Biochemist: The target is a BMC domain-containing protein from Eubacteriales: MGKIGNAIGVLEISYYSNTVVVVDRALKAADVDIVSFHKKLGGKLCHAVLAGGTSAVEAAIEAAVQAAETVGSDAIKVAAVINAPHPEIMKLLNMIE

The starting nanobody, numbered sequentially along its chain, is: QLQLVESGGGLVQPGGSLRLSCEASGFTFKNLLMGWYRQAPGKQRELVAFIILSSLTGYADSVKGRFTISRDNAKNTVYLQMNSLRPEDTAIYYCAAYPLYSSDGYLYWGKGTPVTVSS

Structure prediction before any mutation:
């Protein structure tokens, strides 16, 4: 297989309670792993980074967006898919504090 | 197209402080991973700090505790607050951006702003 394999999904979600619901739905929708998760501002803002194959990450992010409708349609502040991220970006993702 | 303009560099004494700014245009700013890199004469460009989304940050070991990266999405600007400056921090500092929604996977660079730390 000579195709680009990796994809990264990035989510910024308001409130920890919303994040639990949204990320649970993303993980159930596709074969992706959580590679980082951060609670900020006492749980008012959360970040999740998912990794997997391109189709899996796209499906997971779409499921997250759909799930956000049940917790408040503006709960997701950022939902992005990065296909075949530049190697420098992968290095940075591993350095998040 | 994405444009990055750095400012705030200059000459400062050891122990001093500078605040670098980088204004980004031509892309939705909140969807940019922003970073600062530096390159001293004869050395490779190295990461200094980065910020993803509103507050996911990381730093090179050499600057931890002295430098702080932040962003103001209303002003499309990323900042690098540099405190306790040392002669070893002398370099050209480059703003970098990576669009999170980009299918290209490209790092974009500013032209750099020079910082000199010397007596």
């Amino acid at each position: 297989m000579g195709k680009i394999g990796n994809a990264i999904g990035v989510l910024e979600i308001s409130y920890y309670s919303n994040t639990v619901v949204v990320v649970d739905r993303a993980l159930k929708a596709a074969d992706v792993d959580i590679v980082s998760f951060h609670k900020k501002l006492g749980g008012k803002l959360c970040h999740a980074v998912l990794a997997g194959g391109t189709s899996a990450v796209e499906a997971a992010i779409e499921a997250a967006v759909q799930a956000a409708e049940t917790v408040g349609s503006d709960a997701i502040k950022v939902a992005a898919v990065i296909n075949a991220p530049h190697p420098e970006i992968m290095k940075l993702l591993n350095m998040i504090e | 197209q994405l444009q990055l303009v750095e400012s705030g560099g200059g000459l400062v004494q050891p122990g001093g402080s500078l605040r670098l700014s980088c204004e980004a245009s031509g892309f939705t700013f909140k969807n940019l991973l922003m970073g600062w890199y530096r390159q001293a004469p004869g050395k490779q460009r190295e990461l200094v700090a980065f910020i993803i989304l509103s507050s996911l940050t990381g730093y090179a070991d050499s600057v931890k505790g002295r430098f702080t990266i932040s962003r103001d999405n209303a002003k499309n600007t990323v900042y690098l607050q540099m405190n306790s400056l040392r002669p070893e921090d002398t370099a050209i500092y480059y703003c970098a951006a990576y669009p999170l929604y980009s299918s290209d996977g490209y790092l974009y660079w500013g032209k750099g702003t020079p910082v000199t730390v010397s007596s």

Structural biologist: Every structure and binding change here is computed, not measured.

Biochemist: How would binding shift if the nanobody took on Y59L?

Structural biologist: It is predicted to weaken sharply, so the starting design remains the running best. Y59, in CDR2, hydrogen-bonds through its backbone to target E97, whereas the mutant cannot be placed reliably. Leucine has the same backbone, so that bond alone doesn't explain the loss.

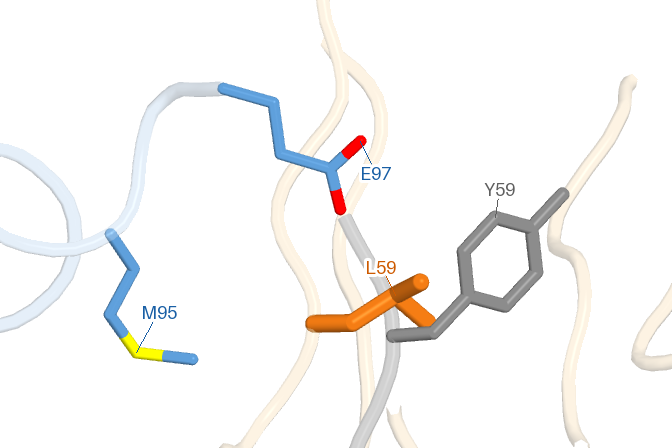
Y59L beside target M95 and E97, with the old side chain gray, the new one orange and target residues blue. Only one of the repeated predictions is pictured each time, with dashes for its possible hydrogen bonds; the text goes by what most predictions agree on, which may be fewer bonds.

Biochemist: With L56P, does the binder become less sticky?

Structural biologist: Yes, far less in the prediction. L56 rests against target H38, H47 and I96, and no convincing complex emerges with proline. It probably removes that packing and constrains the CDR2 backbone.

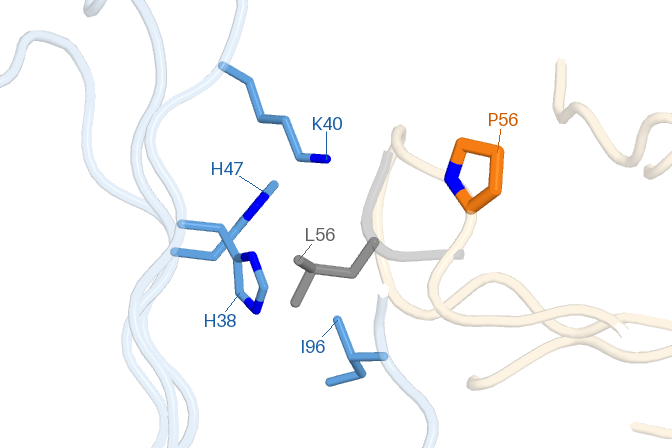
L56P laid onto the earlier pose, with target H38, K40, H47 and I96.

Biochemist: Is S55F/G105N beneficial, detrimental or neutral?

Structural biologist: Predicted to be strongly detrimental. Binder S55 grazes target K40, L45 and H47, while G105 in CDR3 brushes target H86. The mutant's position is uncertain, and either enlarged residue could be responsible.

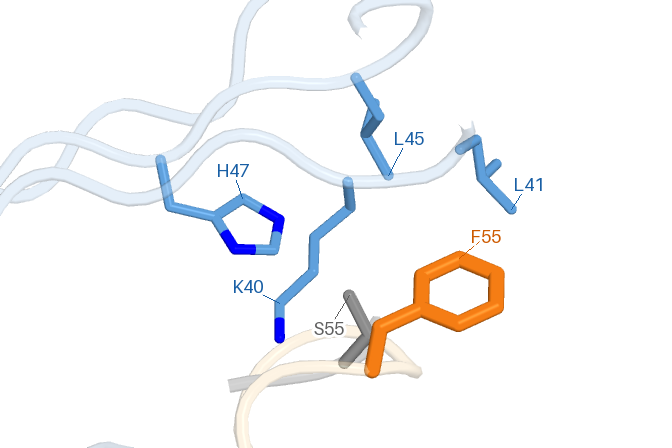
S55F near target K40, L41, L45 and H47.

Biochemist: Would L33H/S55Y count as affinity-maturing?

Structural biologist: No, it erodes predicted affinity. L33, in CDR1, lies against target I89 and L92, and the mutant has no dependable binding arrangement. Polar histidine may suit that greasy patch poorly, though I can't separate its effect from that of tyrosine replacing the lightly engaged S55.

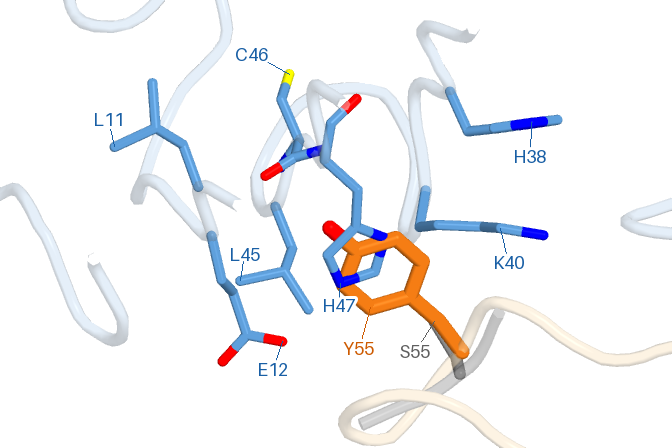
S55Y laid onto the earlier pose, with target residues including E12, H38, K40, L45 and H47.

Biochemist: Does S55T favour binding or disfavour it?

Structural biologist: Neither, the prediction suggests. Threonine only skims target K40 and H47, much as serine does, so its extra methyl seems to add little. The running best keeps serine.

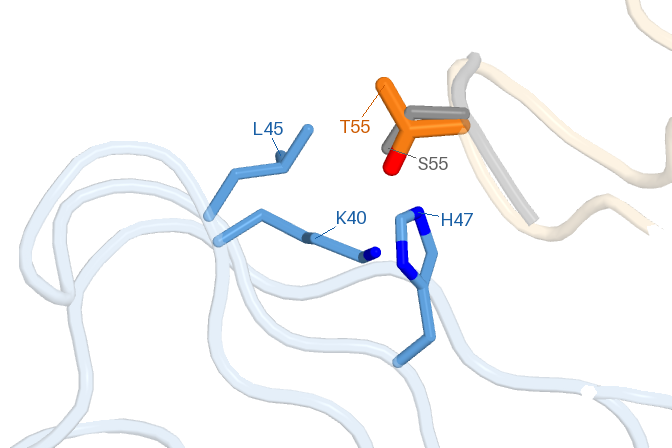
S55T beside target K40, L45 and H47.

Biochemist: Is G105T favourable or unfavourable?

Structural biologist: Unfavourable, as modelled. The faint contact with target H86 goes, binder Y37 stops packing against target E88, and binder S54 loses its backbone hydrogen bond to target E12. Glycine's flexibility may help the whole nanobody seat itself.

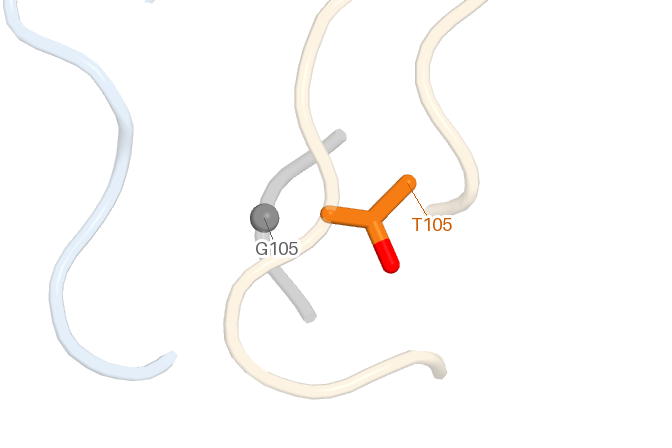
G105T, with no target residue close enough to be drawn.

Biochemist: How would binding shift with Y98Q?

Structural biologist: It is expected to weaken greatly. Y98, in CDR3, leans on target I82 and I89, and glutamine leaves the complex poorly defined. A smaller, polar side chain probably cannot cover those isoleucines as the ring does.

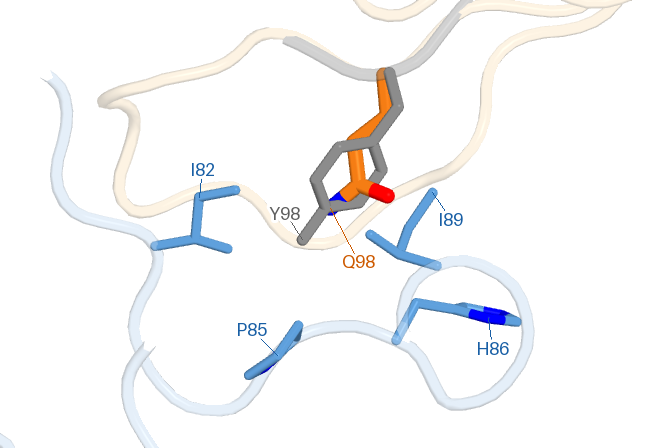
Y98Q laid onto the earlier pose, with target I82, P85, H86 and I89.

Biochemist: Does Y98L/L100M make the binder less sticky?

Structural biologist: Yes, much less, by prediction. Binder Y98 and L100 together cover target A80, I82 and I89, but the mutant finds no clear placement. Both replacements are hydrophobic, so shape seems to matter too, though neither can be blamed individually.

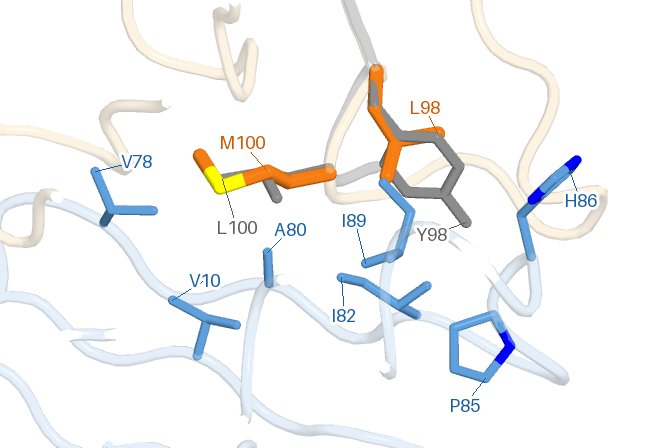
Y98L/L100M laid onto the earlier pose, with target residues including A80, I82 and I89.

Biochemist: Choose a label for L100F/L107I: beneficial, detrimental or neutral.

Structural biologist: Beneficial in the prediction, and it becomes the running best. F100 keeps leucine's contacts with target A80 and I82 and also reaches V10. I107 still meets target H86 and E88, and binder Y98 gains a hydrogen bond to the backbone of H86. The larger ring may fill the hydrophobic surface better, but neither substitution is tested alone.

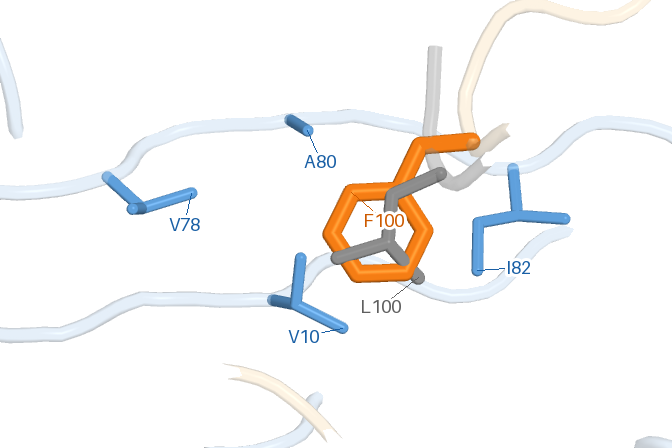
L100F with target V10, V78, A80 and I82.

Biochemist: Would adding S55H mature affinity?

Structural biologist: Yes, predicted affinity rises, and the substitution joins the running best. Where serine makes only glancing contact, histidine packs against target K40, L41 and H47. Its ring plausibly spans a gap that serine and threonine leave open.

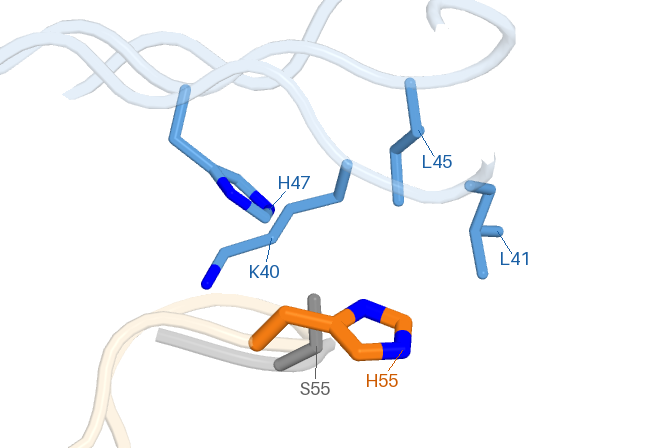
S55H with target K40, L41, L45 and H47.

Biochemist: Does L53R/Y101M favour binding or disfavour it?

Structural biologist: It is predicted to disfavour it heavily. Binder L53 sits among target V10, E12, H47 and V78, while binder Y101 touches target A80 and V81 and hydrogen-bonds to the backbone of A79. The mutant has no trustworthy pose. Burying arginine's charge beside the valines may be costly, though methionine could contribute.

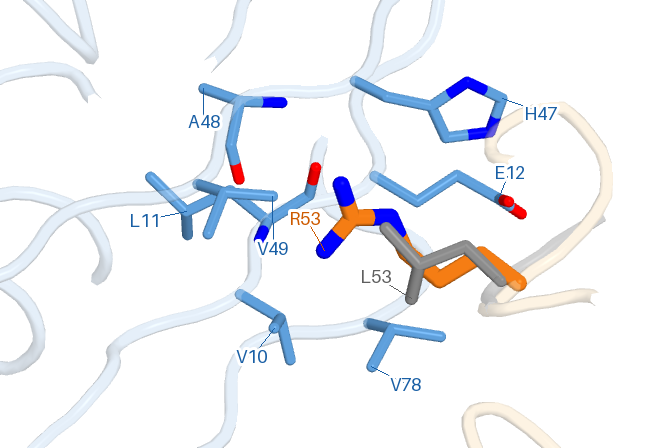
L53R laid onto the earlier pose, with target residues including V10, E12, H47 and V78.

Biochemist: State whether S54T is favourable or unfavourable.

Structural biologist: Very unfavourable, as computed. Threonine keeps the side-chain hydrogen bond to target E12 but loses the backbone one. Binder K30 and Y98 also lose their bonds to the target backbone at K77 and H86, and binder F100 leaves target V10. One added methyl seems enough to disturb a tight fit.

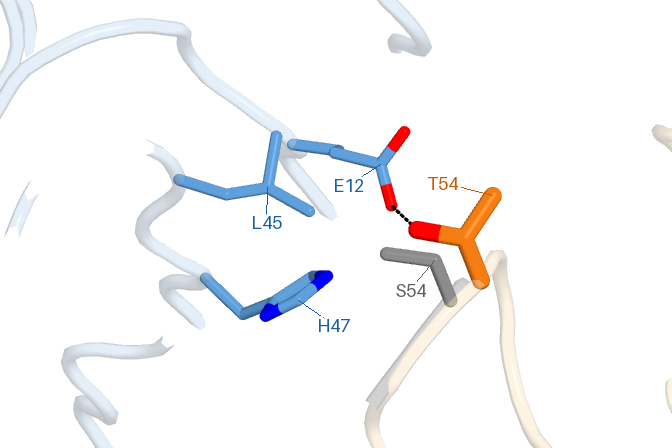
S54T beside target E12, L45 and H47.

Biochemist: How would binding respond to S54R/L56I?

Structural biologist: The prediction is a steep decline. Binder S54 normally holds target E12, with binder L56 against target H38, H47 and I96, but the mutant's contacts are unresolved. Arginine may be too long despite its complementary charge, and isoleucine's branching may also interfere.

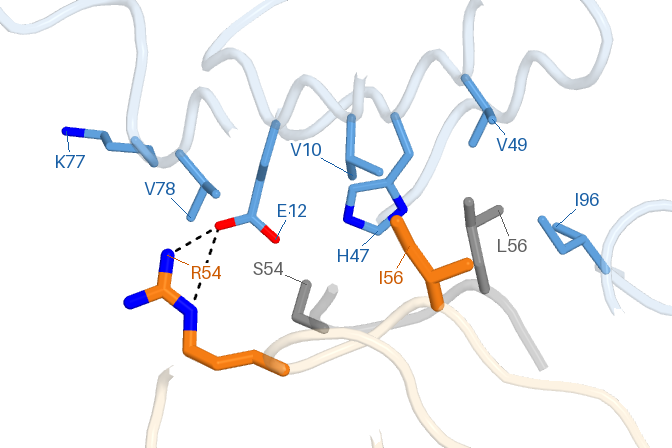
S54R/L56I with target residues including E12, H47 and I96.

Biochemist: With Y101L/Y106A, does the binder become less sticky?

Structural biologist: No, it is predicted to become stickier, and this is the new running best. L101 gives up tyrosine's contacts with target A79, A80 and V81, while A106 brushes target H86, where Y106 has no steady contact. Elsewhere, binder L32 gains target V10 and I82, and binder I52 trades target I96 for L92. Binder K30 loses its bond to target K77, and binder F100 leaves target I82. Removing two bulky rings may let the nanobody resettle, but these mixed changes don't clearly explain the gain.

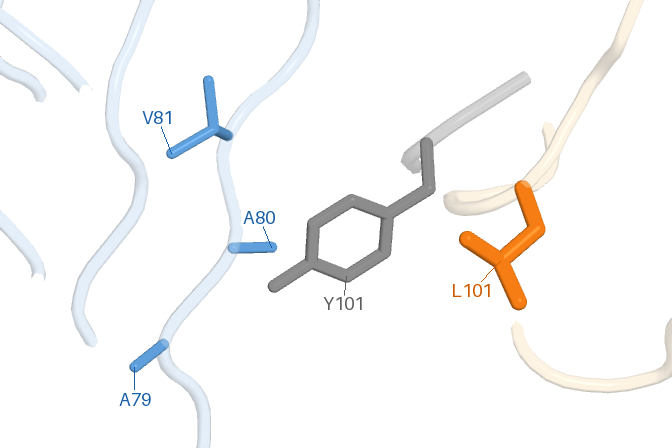
Y101L near target A79, A80 and V81.

Biochemist: Is S54K beneficial, detrimental or neutral?

Structural biologist: Severely detrimental, as modelled. Both hydrogen bonds to target E12 vanish, and lysine forms no lasting contact in return. Binder L32, I52 and H55 lose target I82, L93 and L45 respectively, although binder F100 regains I82. Serine's geometry apparently matters more here than an opposite charge.

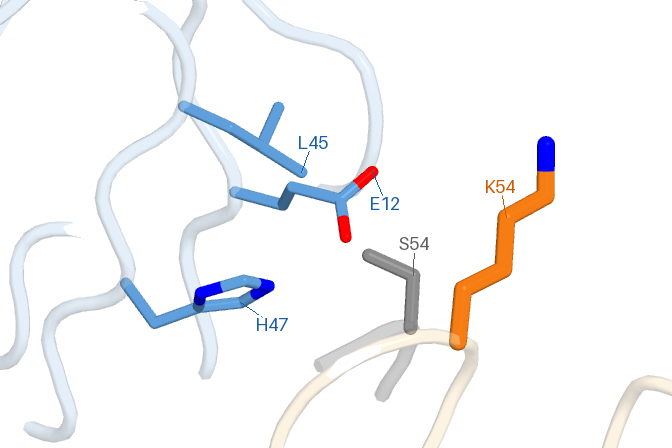
S54K beside target E12, L45 and H47.

Biochemist: Would L53M/F100V be affinity-maturing?

Structural biologist: No, computed affinity drops a long way. M53 keeps target V10, H47 and V78 and adds L11 and E12. V100 only skims target A80 and V81, whereas phenylalanine packs against V78 and A80. Binder I52 also loses target L92 and L93, and binder Y98 its bond to target H86. Valine may be too short, though methionine could also be displacing the interface.

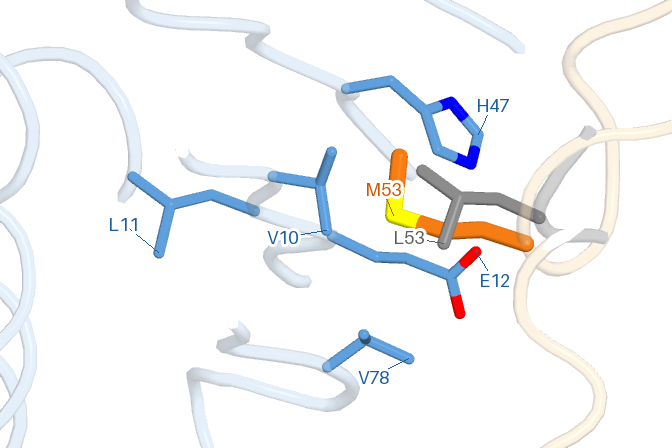
L53M with target V10, L11, E12, H47 and V78.

Biochemist: Does S54E/Y98M favour binding or disfavour it?

Structural biologist: It strongly disfavours predicted binding, leaving no credible arrangement. Glutamate replaces serine's bonds to target E12 with a like charge that probably repels it. Methionine lacks the ring and hydroxyl of Y98, which packs against target H86 and I89 and bonds to the H86 backbone. Either substitution could account for the loss.

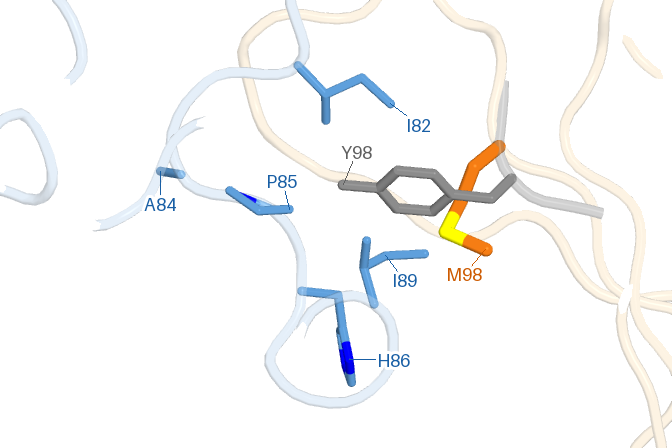
Y98M with target I82, A84, P85, H86 and I89.

Biochemist: Is I52V/L53I favourable or unfavourable?

Structural biologist: Highly unfavourable in the prediction. Binder I52 contacts target L92 and L93, and binder L53 contacts target V10, H47 and V78, but the mutant cannot be positioned with confidence. Shortening one side chain and moving the other's branch preserves their chemistry, which suggests that exact shape matters at one or both.

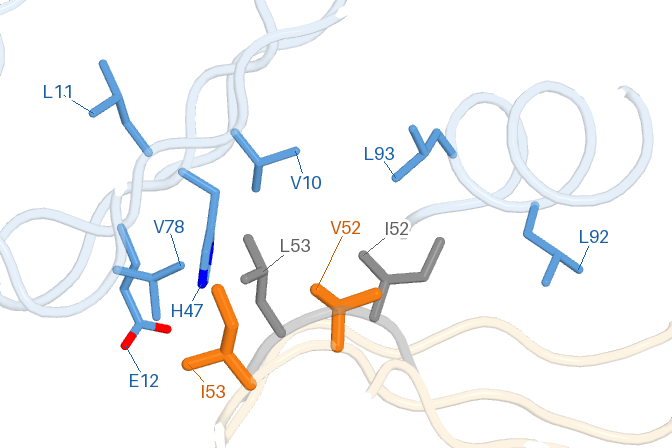
I52V/L53I with target residues including V10, H47, V78, L92 and L93.

Biochemist: Which design comes out best overall?

Structural biologist: The one carrying S55H/L100F/Y101L/Y106A/L107I. It is predicted to bind far better than the start, with a confidently modelled interface: QLQLVESGGGLVQPGGSLRLSCEASGFTFKNLLMGWYRQAPGKQRELVAFIILSHLTGYADSVKGRFTISRDNAKNTVYLQMNSLRPEDTAIYYCAAYPFLSSDGAIYWGKGTPVTVSS

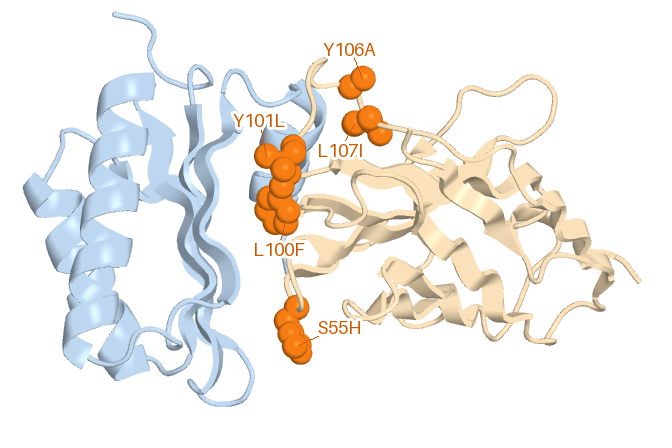
The final complex, with the target pale blue, the binder pale orange and side chains that differ from the start as orange spheres.

Biochemist: What does this target want from a binder?

Structural biologist: The predictions favour well-fitted hydrophobic packing held by polar anchors. Binder L33, L47, F50 and I52 cover the target's helical patch around I89, L92, L93 and M95, while binder L32, L53 and F100 cover its strand residues V10, V78, A80 and I82. Binder Y37 and I107 meet target E88, and target E97 takes backbone hydrogen bonds from binder T57 and Y59 and a salt bridge from K64.

In CDR2, they favour a small serine at 54 bonding twice to target E12, histidine at 55 reaching target K40 and L41, leucines at 53 and 56, and tyrosine at 59. In CDR3, they favour tyrosine at 98 and glycine at 105, with L100F/L107I and Y101L/Y106A supported only as pairs.

They argue against larger or charged residues at 54, proline at 56 and removing the ring at 98. Even conservative substitutions at binder positions 52 to 54 call for caution, since every mutant that alters that stretch is predicted to bind far worse.